Q: The target is a FeoA family protein from Acidithiobacillaceae.

Target sequence: MQLESTSCTLGSLKAGSRGRIQNIRAPEDERRRLQNLGLRPGSIFTLRLGPDRRGVVLESGGTRVALGKEWLDQILVVPTAPEAI

Starting binder: MKTLKRKLEVKGRKFEAEIEFDDNGNVEVLVYEILENDNDGTIIMFASYDGDKLKGTYAFLSKRKLSKDVINEILDKIKRIIEQ

Predicted complex (target, then binder):
Amino acid sequence: MQLESTSCTLGSLKAGSRGRIQNIRAPEDERRRLQNLGLRPGSIFTLRLGPDRRGVVLESGGTRVALGKEWLDQILVVPTAPEAI
Amino acid sequence: MKTLKRKLEVKGRKFEAEIEFDDNGNVEVLVYEILENDNDGTIIMFASYDGDKLKGTYAFLSKRKLSKDVINEILDKIKRIIEQ
């Protein structure tokens, strides 16, 4: 039973999920590299592949970004409800 | 519907490619690096092949850096596999 909307790790999402990045728990240089790819707090994304033991491929702003497994517990997200297309 | 797995080695680094061929002739490639003490590996690249060029979004955010030379060699090896 879920009584409140909560953030979760990127790795806990169901395949094909959509979400918003809440926080990136990484050193500044790694955060800047993600920002250069369009991934920052507030970014909306859709999962294209995974998550699984090896990582994930997500899509944000028309750009696909592959992220290794090390990122699955470093990026906090808020799942968004599926919306009608 | 066919999936190939191929081990690749580039500049002393070990990778594995999963190459999936769908029924429409599209090819999707997932590349992961096999790391010390990690037999599952970690995703470093996702690409698709359109019958002429291998293109797609590449992982630029592996904690192990990927140089342009390594990326190009991986893509070249995969292209040769696909075209055989």

A: All the structures and outcomes here are computed from models of the interface, not measured.

Q: What does the binder mutation pair A59V+K63N do in the first trial?

A: It is predicted to be neutral, so the starting design remains the reference, the best design so far, on which each trial builds. In a binder loop, V59 gains packing against target L37, R64 and V65 and backbone hydrogen bonds with target R64 and A66. N63 rests against target E70, as the lysine does. The added contacts bring no clear advantage.

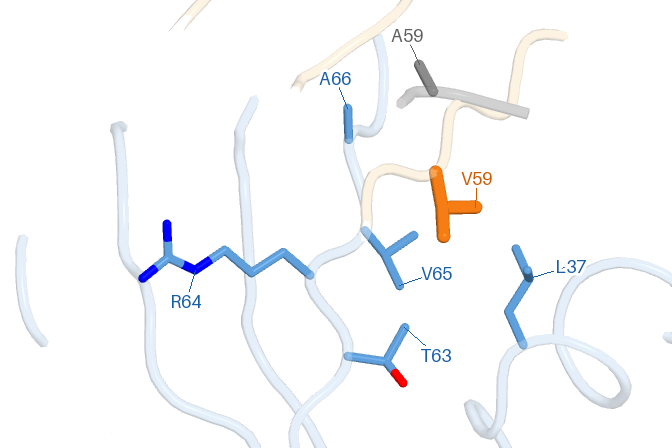
A59V near target L37, R64, V65 and A66, with the old side chain gray, the new one orange and target residues blue. These views use one predicted model apiece and draw its polar contacts as dashes; a bond that most other predictions lack is treated as absent in the text.

Q: What about D40N?

A: It ranks about the same. This loop residue loses its salt bridge to target R53 but still lies against it, suggesting that the charge pair is dispensable.

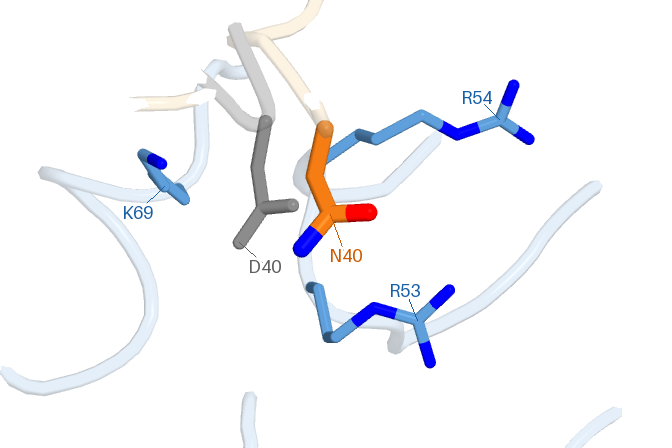
D40N with target R53, R54 and K69.

Q: How does L35M+D38S+G41F fare?

A: It is predicted to impair binding. S38 gives up a loop salt bridge to target K69, and binder D40 switches to that lysine from target R53. On strand 4, F41 leans on target R54 but loses glycine's backbone hydrogen bond to K69. Position 35 has no steady contact either way, so the disturbed polar network is the likelier cause.

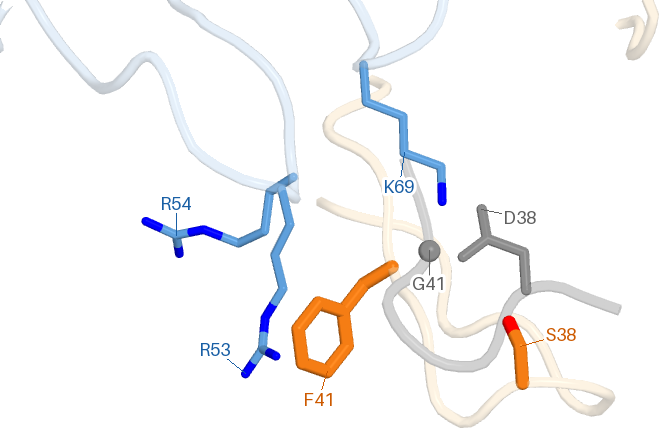
G41F and D38S with target R53, R54 and K69.

Q: And Y32E+T42W+K63N?

A: This variant ranks worse, and its placement is too uncertain to read contacts from. In the reference, binder Y32 lies against target R54, while T42 hydrogen-bonds to target E70 and the backbone of R54 and K69. A bulky tryptophan may not fit that polar site, though its effect is not isolated.

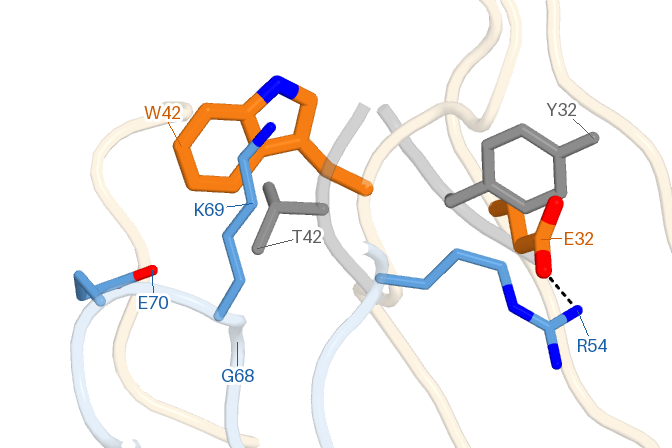
T42W and Y32E with target R54, K69 and E70.

Q: What happens with Y32F+S62T?

A: No real change in binding is expected. F32, on strand 3, keeps the ring against target R54, so the hydroxyl seems unnecessary here. Loop residue 62 goes from no steady contact to merely grazing target E70 and W71.

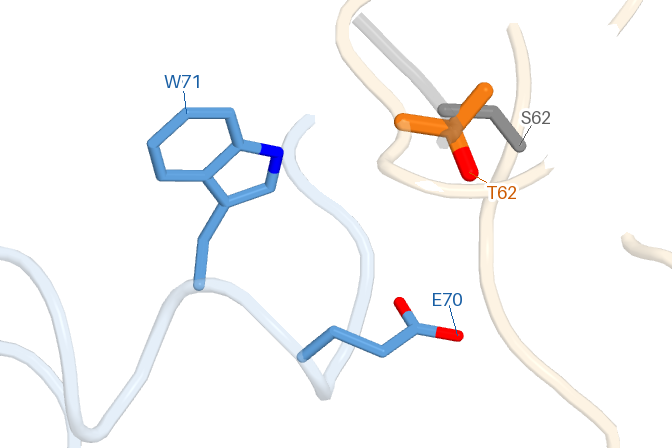
S62T with target E70 and W71.

Q: What comes of I43D+T57F+L61E?

A: It is predicted to be strongly deleterious, with no reliable bound arrangement. In the reference, binder I43 covers target R54, G55 and V56, binder L61 sits against target R33, L37 and L67, and T57 has no steady contact. Burying carboxylates on these largely nonpolar surfaces is probably costly, since they must shed water.

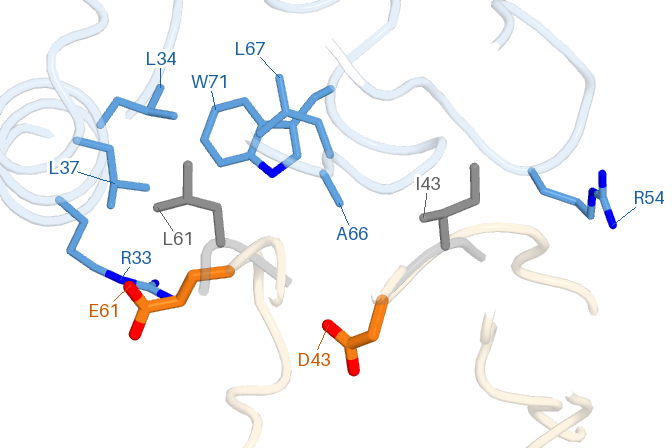
I43D and L61E, overlaid on the reference pose, with target R33, L37, R54 and L67.

Q: How about T57F+F60A?

A: The variant is expected to be a weaker binder, and it cannot be placed with confidence. It removes the loop ring that touches target L37 and adds one on strand 5, where threonine has no steady target partner. Either mutation, or the combination, could be responsible.

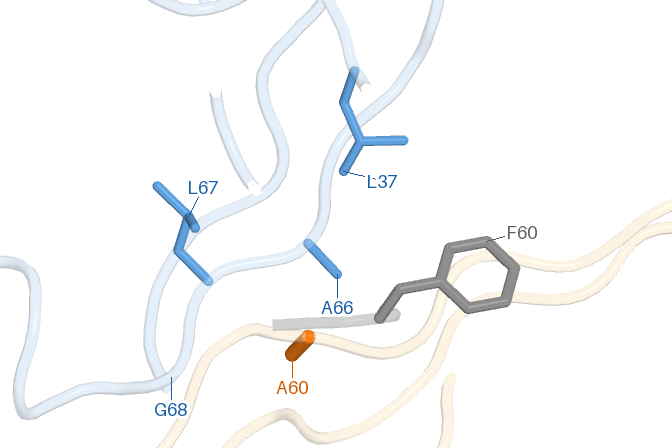
F60A with target L37, A66, L67 and G68.

Q: What does M45N+L61F give?

A: It ranks far worse, without a dependable pose. Binder M45, on strand 4, only brushes target A66, whereas L61 nestles among target R33, L37 and L67. A rigid ring may crowd that site, or asparagine may unsettle the strand; the trial cannot separate these possibilities.

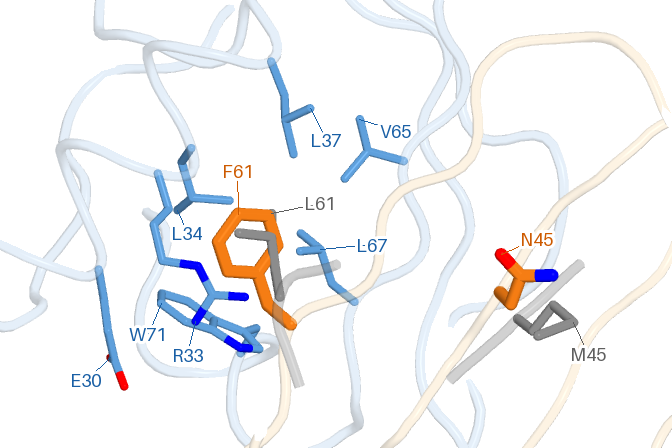
L61F and M45N with target R33, L37, V65, L67 and W71.

Q: And T42H on its own?

A: It is predicted to be deleterious. Threonine's hydrogen bonds to target E70 and the backbone of R54 and K69 disappear, and histidine only skims those residues. This strand 4 position seems to need a small side chain that holds a hydroxyl close to the backbone.

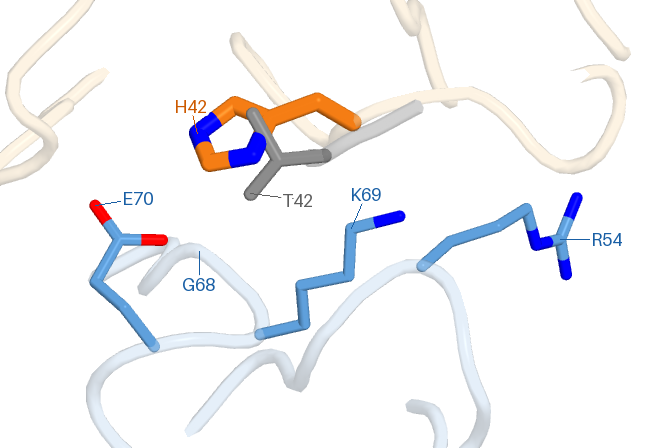
T42H with target R54, G68, K69 and E70.

Q: What is the effect of D38Y+D40T?

A: Weaker binding is expected. The binder's aspartates form salt bridges with target K69 and R53, respectively, but Y38 finds no steady partner and T40 hardly reaches either. Binder G41 also loses its backbone bond to K69. Since D40N alone is tolerated, the loop may need to keep some negative charge beside this basic patch.

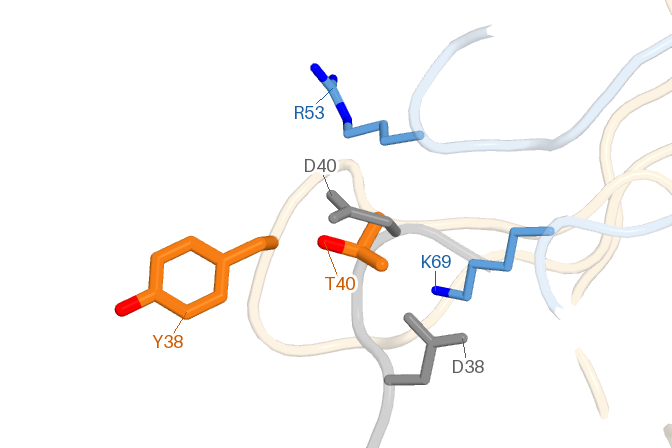
D40T and D38Y with target R53 and K69.

Q: How does K11E+L61I compare?

A: It is predicted to improve binding and becomes the reference. I61 keeps leucine's packing against target R33, L37 and L67, extends it to L34 and W71, and trades a backbone hydrogen bond to W71 for one with target A66. Binder K63 also gains a salt bridge to target E30. Loop position 11 makes no steady contact before or after, so the fit of the beta-branched isoleucine is the likelier explanation, though it is not tested alone.

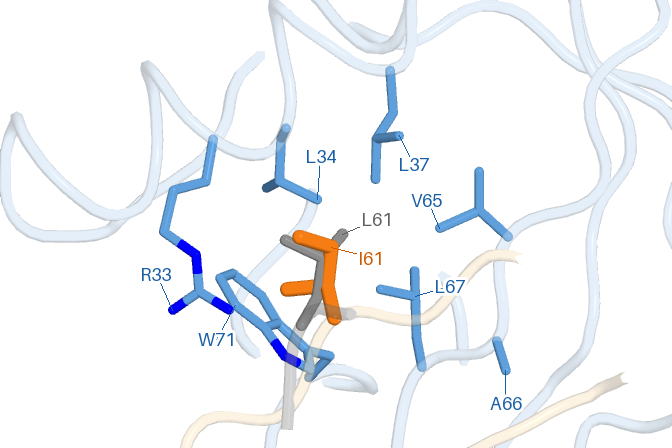
L61I with target R33, L34, L37, A66, L67 and W71.

Q: What about D38E+K63E?

A: The pair ranks worse than the new reference. E38 preserves the salt bridge to target K69, but E63 loses lysine's bridge to target E30 and its packing against E70 and W71. Binder G41 and T42 also lose hydrogen bonds to target K69 and E70, respectively. Repulsion between E63 and the target's glutamates plausibly contributes.

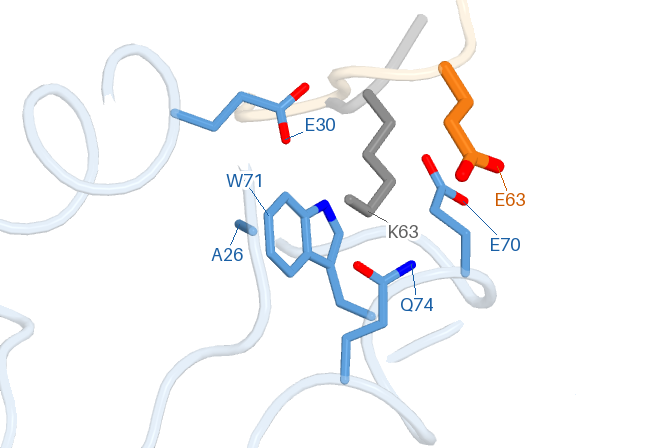
K63E with target E30, E70, W71 and Q74.

Q: Where does G41Q+T42D+F60A land?

A: It is predicted to impair binding severely, and no trustworthy pose emerges. In the reference, binder G41 and T42 hydrogen-bond to target K69, and F60 only grazes target L37 and A66. Aspartate would put a negative charge beside threonine's other partner, target E70, but no single mutation can be blamed from this trial.

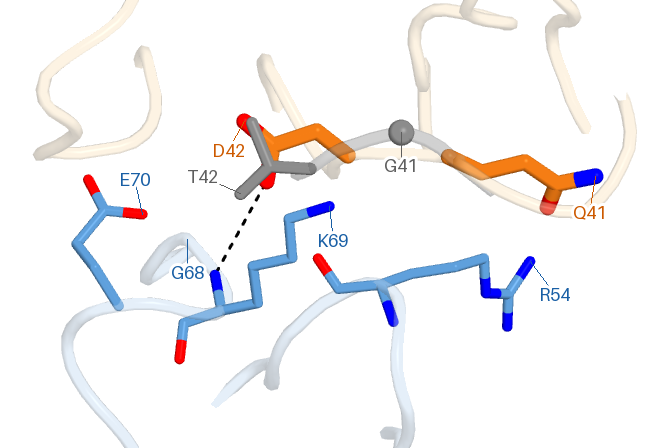
T42D and G41Q with target R54, K69 and E70.

Q: And G41Q+I43L+F46Y?

A: This set ranks better and is carried forward as the reference. All three sit on strand 4. Q41 exchanges glycine's bond to target K69 for a hydrogen bond and packing with target R54. L43 keeps the backbone pairing with target R54 and G68, while its side chain shifts from R54 to A66, still covering G55 and V56. Y46 retains the ring's contacts with target V57 and R64 and adds a hydrogen bond to R64. Nearby, binder D40 leaves target R53 and replaces D38 as the partner of K69. The predicted gain belongs to the set as a whole.

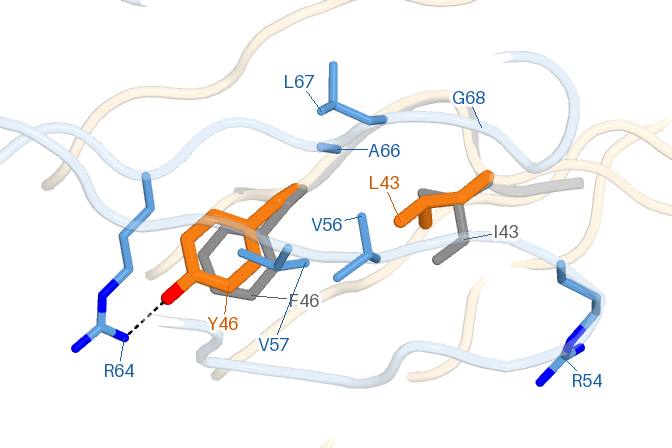
I43L and F46Y with target R54, V56, V57, R64, A66 and G68.

Q: What does Y32E+T42Y+K63H do?

A: The result is expected to be a far weaker binder. E32 forms a salt bridge with target R54, but binder E18 loses its own, and the pose shifts. Y42 still touches target K69 but lacks threonine's hydrogen bonds. H63 loses lysine's contacts with target E30, E70, W71 and Q74. The new charge pair apparently cannot offset these losses.

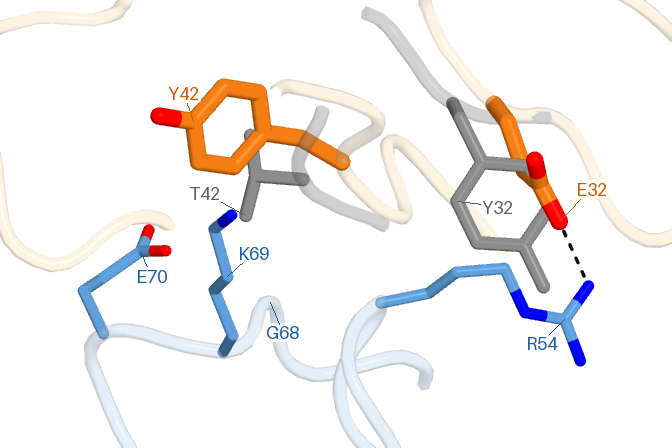
T42Y and Y32E with target R54, K69 and E70.

Q: How does T42D fare alone?

A: It ranks worse. Aspartate still bonds to the backbone of target K69, but loses the packing there and the hydrogen bond to target E70. Binder L43 also loses its backbone bond with target G68. A likely reason is that threonine's hydroxyl can donate a hydrogen bond to glutamate, whereas a carboxylate repels it.

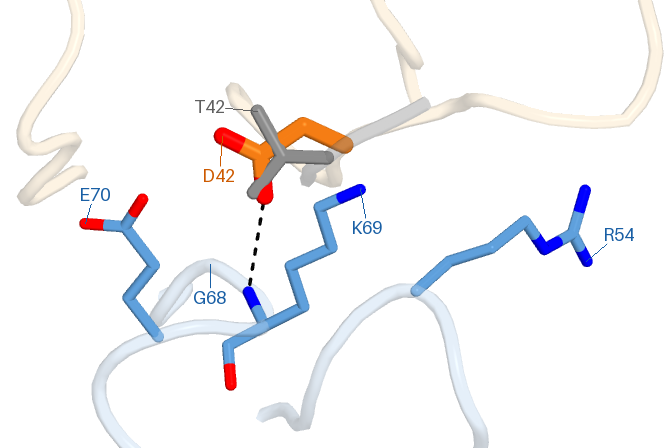
T42D with target R54, G68, K69 and E70.

Q: What happens with F21I+Y58T?

A: It is predicted to be neutral, and the reference stands. Neither position 21 on strand 2 nor loop position 58 steadily contacts the target, before or after.

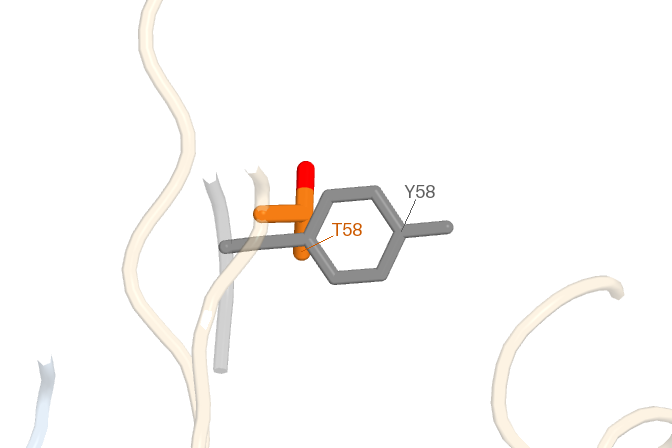
Y58T, with no target residue near enough to be drawn.

Q: And F60A by itself?

A: It is predicted to be beneficial and becomes the reference. F60 has no steady target contact by this stage, while A60 makes a backbone hydrogen bond to target R33. Binder A59 gains a backbone bond to target W71, T57 bonds to the backbone of target R64, and Y46 reaches target A66. In exchange, Y46 loses its hydrogen bond to target R64, and I61 leaves target R33 and L34. Removing the ring may let the loop settle differently. The earlier losses involving F60A may therefore reflect its companion mutations or the different references.

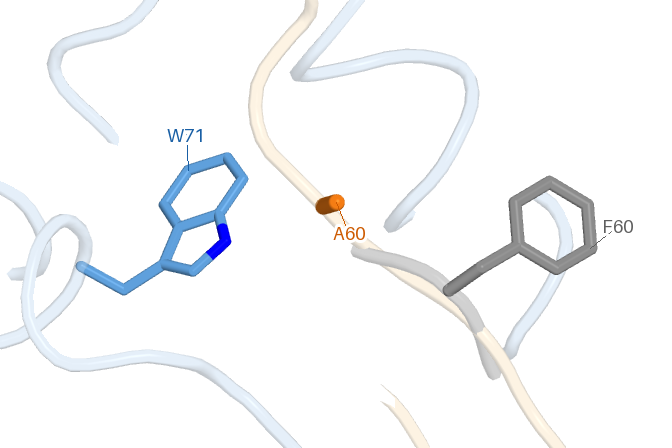
F60A near target W71, with the previous binder overlaid on the new pose.

Q: Which design is best overall?

A: The one carrying K11E+G41Q+I43L+F46Y+F60A+L61I. It ranks far better than the start, and its interface is predicted with confidence.

Final binder: MKTLKRKLEVEGRKFEAEIEFDDNGNVEVLVYEILENDNDQTLIMYASYDGDKLKGTYAAISKRKLSKDVINEILDKIKRIIEQ

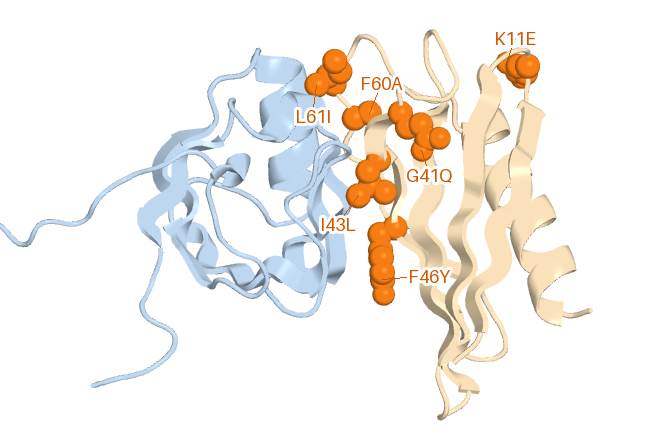
The final complex, with the target pale blue, the binder pale orange and side chains that differ from the start as orange spheres.

Q: What does this target want from a binder?

A: The predictions favor an interface built on binder strand 4. L43 pairs with the backbone of target R54 and G68 and lays a nonpolar side chain over G55, V56 and A66, while an aromatic residue at 46 covers target V57 and R64. Position 42 favors threonine, a small hydrogen-bond donor beside target K69 and E70. Histidine and aspartate each rank worse there, as do sets containing tryptophan or tyrosine.

Around that strand, the models favor acidic and polar partners for the target's basic residues. Binder E18, Y32 and Q41 surround target R54, binder E28 pairs with target R64, and binder D40 with target K69. Against the target's helices, they favor a small residue at 60 and a branched aliphatic one at 61, where isoleucine ends up against target E30, E70 and W71. Binder S62 hydrogen-bonds to target D29, E30 and R33, and the binder's own R64 pairs with target E70.

Judging from combined mutations, the predictions argue against acids at binder positions 43, 61 and 63, a ring at 61, and removing both negative charges at 38 and 40. Extra contacts alone do not ensure a better rank.